Researcher: The target is the phosphocarrier protein HPr from Gammaproteobacteria: MLTTQCTIVNAKGMHARAAAEVVKLAECYQSNITIKYQGKQVSADNLLNLLTLAANCGKTVEITAEGADEKQAIVALESLFHQGFYES

The starting antibody Fv is: VH: EVQLVQSGAEVKKPGASVKVSCKASGYTLTDYYMHWVRQAPGQGLEWIGYIIPDVGLPTYRRKFQGRVTMTADTSTSTVYMELSSLRSEDTAVYYCARPKPGTPLPFILGYWGQGTLVTVSS VL: DVQVTQSPSSLSASVGDRVTITCRSSQSIKGLFADDLLSWYLHKPGKAPQLLIYEASKRASGVPDRFSGSGSGTDFTLTISSLQPEDFATYYCQQINKGTVTFGQGTKVEIK

The predicted pose of the binder on its target:
Amino acid sequence: MLTTQCTIVNAKGMHARAAAEVVKLAECYQSNITIKYQGKQVSADNLLNLLTLAANCGKTVEITAEGADEKQAIVALESLFHQGFYES
Amino acid sequence: EVQLVQSGAEVKKPGASVKVSCKASGYTLTDYYMHWVRQAPGQGLEWIGYIIPDVGLPTYRRKFQGRVTMTADTSTSTVYMELSSLRSEDTAVYYCARPKPGTPLPFILGYWGQGTLVTVSS
Amino acid sequence: DVQVTQSPSSLSASVGDRVTITCRSSQSIKGLFADDLLSWYLHKPGKAPQLLIYEASKRASGVPDRFSGSGSGTDFTLTISSLQPEDFATYYCQQINKGTVTFGQGTKVEIK
């Protein structure tokens, strides 16, 4: 089980399109992936639950991956957050 | 422009090892995964695995686990794939491939090396 | 492991024909964005493979408009609306499932 922290850098934060990119990437990995923000913890494969986090630009979330490819999943998700979900 | 240039053809005997190189230019090696895919004569494409060059972390298809080793040398912008305990069925063209830009999915292979023929014969 | 099966294994067609190739996964791609995990490649002898379609239906840069992709779940289709002489090749679908990349066995398109 690996845990990392990622800061949201895109202006719109974790809105619907950004959350969709998280779900798509998580579906590529075997590991169970969860995201925690302000005491809420949700699965990264649930778009609606990700939206309930209401994580805005400048906020930091905690990402946990557990499984055979947990390190690969964490590296990929760190890159996605660093790239601002491929939006400005 | 993005280019992936692979090492030349190899002829090997059964039981030997082969190490194929893939030199990347036109981008920063550590920004993208590097995949390896092969095609045996008369067969389809077969994925071998990938390496994350930034952290040196490989992932192998189970079939190749224990016989394949992938490494990256960021100082020369080169990745390597070594296949050991070679058999005749390992005769194939081996390709390195890099993901397309503009999508977070590191499995959509937009750029390919020219291929390296590895022949395993007695 | 997920298996991906293409149909037909080969076909012959004339220039101008509409060609359809089907890709079927042995396991349903489950998830909200399953279509985003399917791509199509073209491979000619002596050349490197070339990405044609990604995310089931999106055309890669520089790929002619005659190539289109569709489908969802377990069944996906590549269509060439008007076959050209340069389109003779072997076509592969690719699925990503749980960190594993799987290619279909290929469909060889021969020009009459």

Where do they meet?

Modeller: Mainly along HPr's helical stretch A20 to C28, the loop after it, and the helix bearing Q72 and V75. Antibody residues are marked VH or VL and numbered sequentially along each chain; unmarked residues are HPr's. All structures and outcomes here are computed, with no binding measurements behind them.

Researcher: With the starting design as the template, does VH P58Y with VL K98V sacrifice binding strength?

Modeller: Yes, a great deal of predicted strength is sacrificed. In the template, VH P58 grazes Q72 and VL K98 rests against Q30. The variant has no reliable pose, so contacts cannot explain the loss.

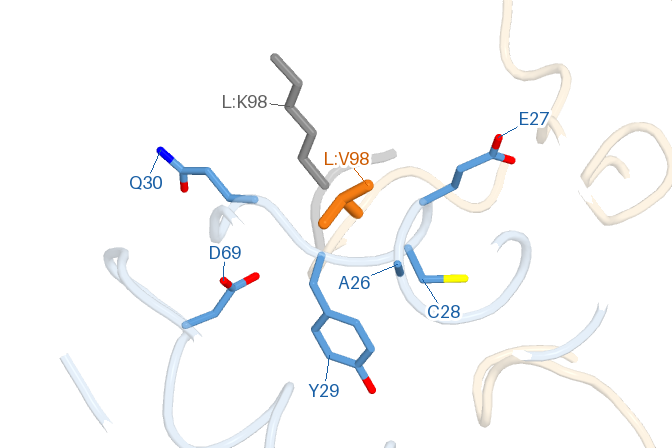
VL K98V overlaid on the template's pose near A26 to Q30 and D69, with the old side chain gray, the new one orange and target residues blue. Each close-up shows one of several predicted models, with close polar atoms joined by dashes; the discussion ignores those that don't recur across predictions.

Researcher: Does VH I52S with VL F33W bring about stronger binding than the template's?

Modeller: No, predicted binding weakens. The small serine gives up VH I52's packing against Q72 and V75. The tryptophan keeps A20 but trades V23 and K24 for L47, and VL L32 loses its backbone hydrogen bond to E27. Either mutation could be responsible.

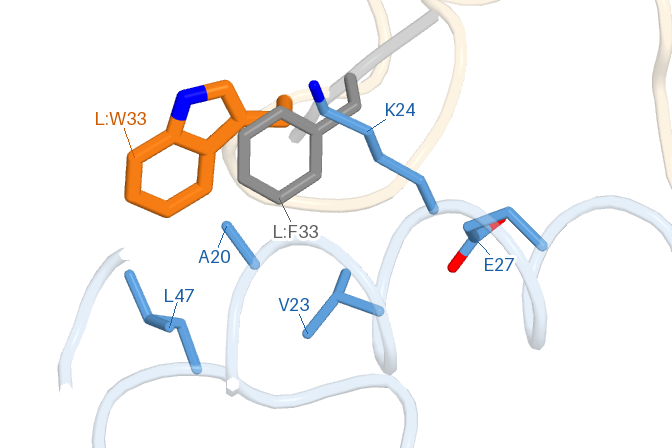
VL F33W with A20, V23, K24, E27 and L47.

Researcher: Does the design with VH L105I and VL L37K hold on to HPr more tightly?

Modeller: Seemingly yes, by prediction, and it becomes the template. VL L37 only brushes E27 and C28, whereas lysine packs against both, forms a salt bridge with E27 and hydrogen-bonds to the K24 backbone. VH I105 contacts C28 instead of K24 and L25, which VH P104 and VH P106 take over, and VH T103 gains a backbone hydrogen bond to Y86. The charge pairing plausibly helps, though the two mutations arrive together.

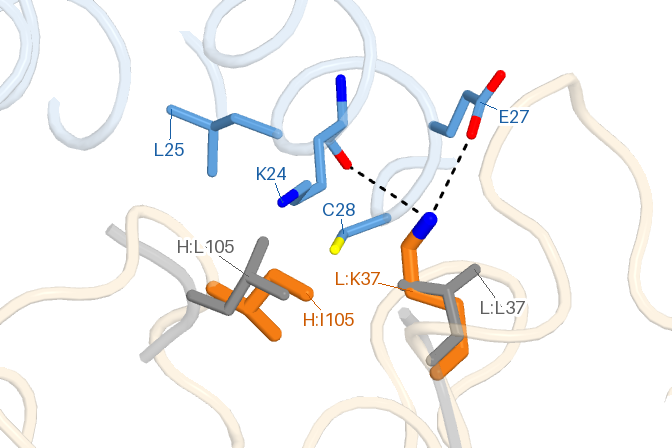
VL L37K and VH L105I with K24, L25, E27 and C28.

Researcher: If the binder carried VH Y33M and VL F33E, would its binding get stronger?

Modeller: No, it would be expected to weaken sharply. VH Y33 hydrogen-bonds to Y29 and the Q72 backbone, while VL F33 covers A20, V23, K24 and E27. Neither replacement keeps a lasting contact. Glutamate probably suits that largely nonpolar patch poorly, but its share of the loss is not isolated.

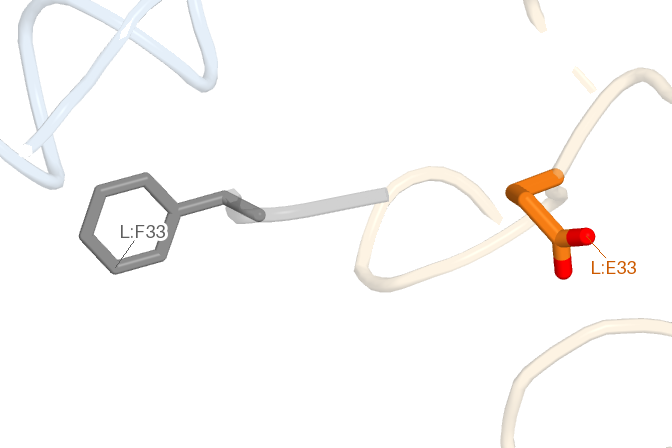
VL F33E, with the template overlaid on the new pose and no target residue close enough to draw.

Researcher: Does the VH K100L design still hold on as well as before?

Modeller: Yes, about as well in the prediction, and the template stays. Neither lysine nor leucine steadily touches HPr here, which may be why removing the charge matters little.

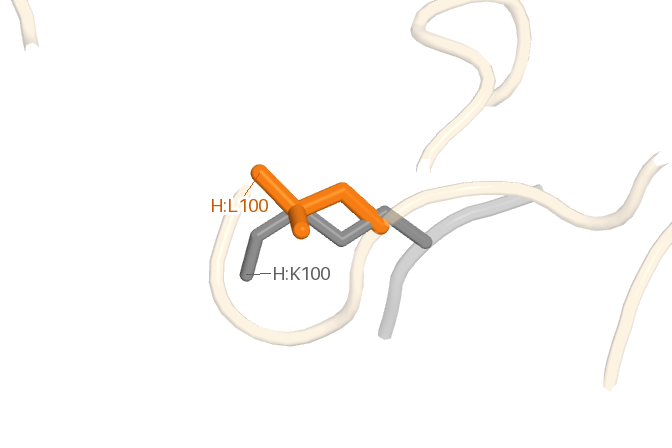
VH K100L, with no target residue close enough to draw.

Researcher: Does VH P104K with VH I105S sacrifice binding strength?

Modeller: Yes, predicted strength falls steeply. The proline lies against E21, K24 and L80; lysine keeps E21 and reaches Y86 but leaves the other two. Serine scarcely reaches C28, where isoleucine packs, and VH P106 loses L25. The loop probably gives up both rigidity and nonpolar surface.

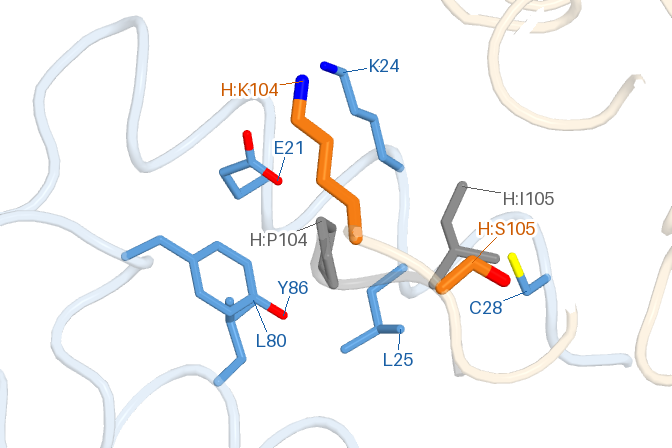
VH P104K and VH I105S with E21, K24, L25, C28, L80 and Y86.

Researcher: Does VL K37Y bring about stronger binding than the template's?

Modeller: No, modelled binding weakens greatly. Tyrosine retains the packing against E27 and C28 and the bond to the K24 backbone, but offers E27 a hydrogen bond in place of the salt bridge. That suggests the positive charge matters, although packing elsewhere, including against L25 and L80, also goes.

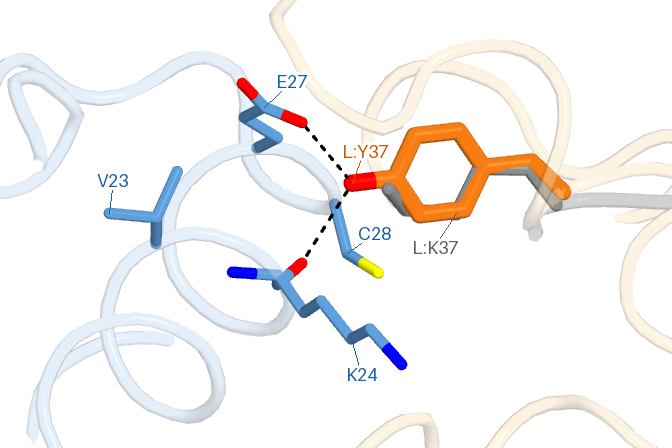
VL K37Y with V23, K24, E27 and C28.

Researcher: Does the design with VH I105E and VH F107T hold on more tightly?

Modeller: Seemingly not; its predicted grip loosens drastically. Both original residues press against C28, and VH F107 also meets Y29. Polar replacements may fit that hydrophobic spot badly, but there is no trustworthy pose to show it.

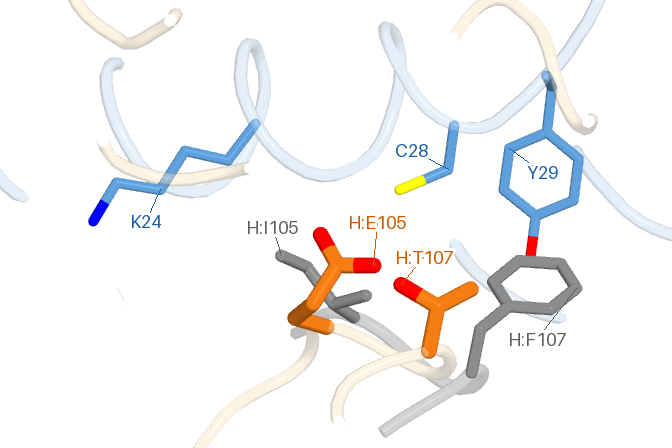
VH I105E and VH F107T with K24, C28 and Y29.

Researcher: If the binder carried VH I52W and VH F107Y, would its binding get stronger?

Modeller: No, it is predicted to weaken instead. Tryptophan keeps V75 but loses Q72, and tyrosine keeps C28 but loses Y29. VL K37's bond to the K24 backbone also disappears. The extra bulk may disturb the fit at either site.

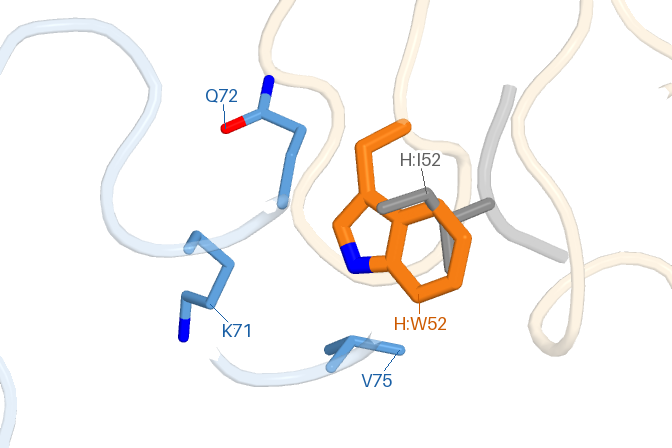
VH I52W with K71, Q72 and V75.

Researcher: Does the VL A34G design still hold on as well as before?

Modeller: No, it holds on less well in the model. Alanine just grazes E27, and glycine makes no steady contact. Greater flexibility may let the loop rearrange: VL D35 now meets K24 but sits near the similarly negative E27, while VH P104 loses K24 and VH P106 loses L25.

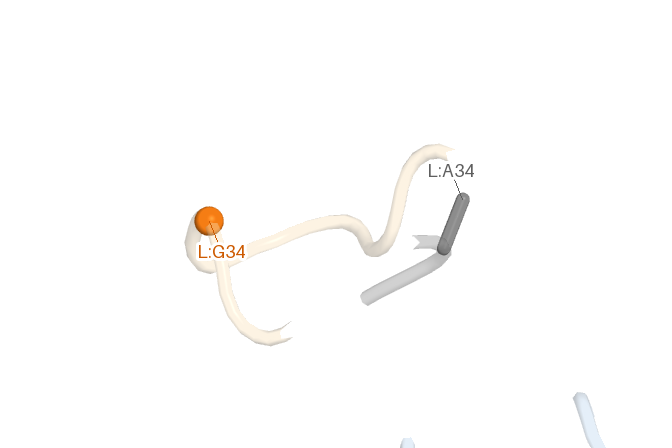
VL A34G, with the template overlaid on the new pose and no target residue close enough to draw.

Researcher: Does VH P104E with VL G99S sacrifice binding strength?

Modeller: Yes, predicted strength is sacrificed. Glutamate gains a salt bridge with K24, but loses proline's L80 contact and brings negative charge near E21. Serine keeps glycine's backbone bond to C28 and adds hydrogen bonds to that backbone and D69, while bonds elsewhere to the Q72 backbone and Y86 go. The added polar contacts apparently fail to cover these costs.

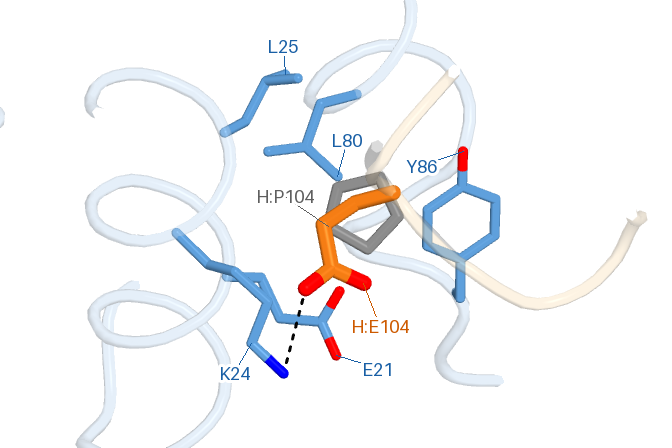
VH P104E with E21, K24, L25, L80 and Y86.

Researcher: Does VH P104W bring about stronger binding than the template's?

Modeller: No, computed binding is far weaker. Tryptophan keeps E21 and L80 and spreads to S79, Q83 and Y86, but leaves K24, and VH T103 loses its backbone bond to Y86. Proline's compact shape and backbone constraint seem to matter more than reach.

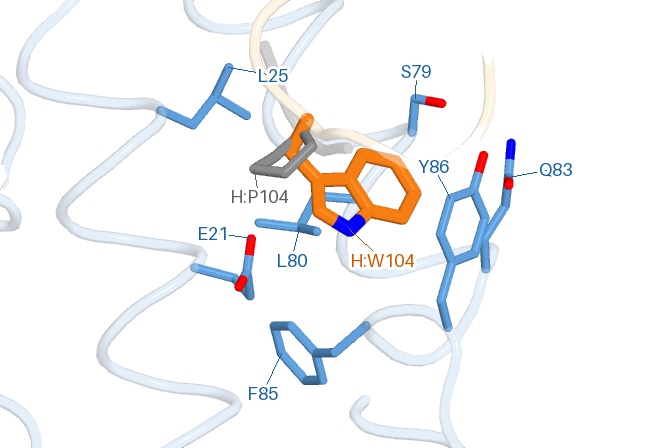
VH P104W with E21, L25, S79, L80, Q83, F85 and Y86.

Researcher: Does the VH D54S design hold on more tightly?

Modeller: Seemingly yes; predicted binding improves, making this the template. Aspartate has no stable contact, whereas serine lightly touches V75 and neighbouring VH V55 now packs there. Removing a charge may let the loop settle against this nonpolar residue.

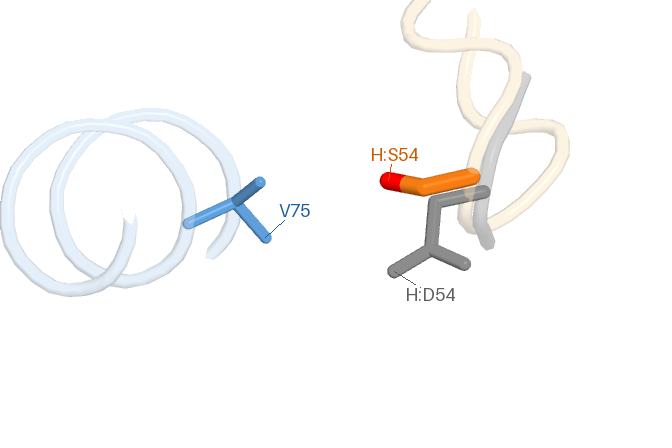
VH D54S with V75.

Researcher: If the binder carried VH Y33D and VH P58L, would its binding get stronger?

Modeller: Yes, it is expected to get stronger, and both mutations enter the template. The contacts do not explain why. Aspartate loses tyrosine's hydrogen bonds to Y29 and the Q72 backbone, leucine only brushes Q72 as proline does, and VH V55 leaves V75.

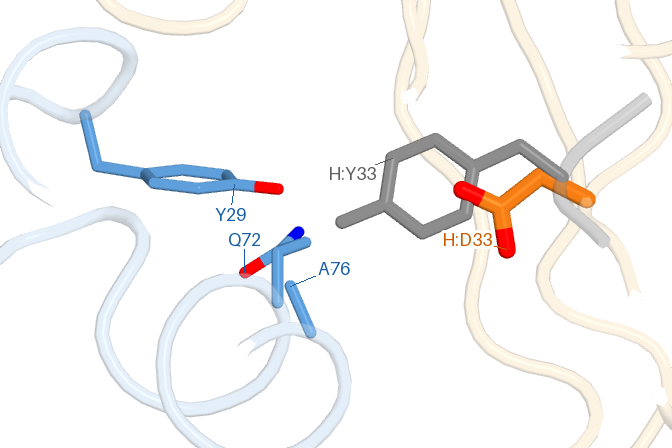
VH Y33D with Y29, Q72 and A76.

Researcher: Does the design with VH P106A and VL G31S still hold on as well as before?

Modeller: No, it is predicted to hold on far less well. Alanine loses proline's packing against L25. Serine hydrogen-bonds to E27, which glycine only skims, but adjacent VL L32 loses its own bond to E27 and its contact with L47. Either mutation could alter its loop's shape.

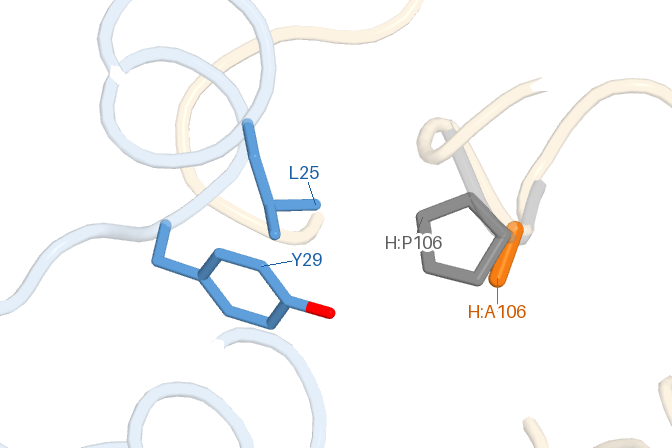
VH P106A with L25 and Y29.

Researcher: Which design comes out best overall?

Modeller: The one carrying VH Y33D, VH D54S, VH P58L, VH L105I and VL L37K. Its predicted binding is far better than the starting design's, and its interface is modelled with confidence. Its sequence is: VH: EVQLVQSGAEVKKPGASVKVSCKASGYTLTDYDMHWVRQAPGQGLEWIGYIIPSVGLLTYRRKFQGRVTMTADTSTSTVYMELSSLRSEDTAVYYCARPKPGTPIPFILGYWGQGTLVTVSS VL: DVQVTQSPSSLSASVGDRVTITCRSSQSIKGLFADDKLSWYLHKPGKAPQLLIYEASKRASGVPDRFSGSGSGTDFTLTISSLQPEDFATYYCQQINKGTVTFGQGTKVEIK

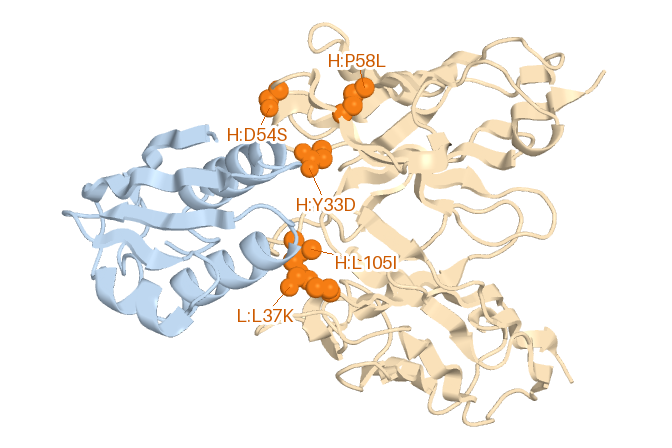
The whole final complex, with HPr pale blue, the binder pale orange and side chains that differ from the start as orange spheres.

Researcher: What does this target want from a binder?

Modeller: The predictions favor complementary charges beside close nonpolar packing. Lysine at VL 37 pairs with E27, while VL D36 and VL E55 pair with K24. Phenylalanine at VL 33 covers A20 and V23. Prolines at VH 104 and VH 106 meet L80 and L25, and hydrophobic VH I105 and VH F107 together cover C28 and Y29, with VL K98 and VL G99 bonding to the C28 backbone. Around Q72 and V75, they favor aliphatic VH I52 and VH L57, a hydrogen bond from VH T59, and small, neutral serine at VH 54.

They disfavor tyrosine in place of VL K37, tryptophan at VH 104 and glycine at VL 34. Paired mutations also argue, less directly, against charge at VH 104 and against making the hydrophobic contact residues polar or bulkier. Extra contacts offer no assurance of better predicted binding when they displace existing ones.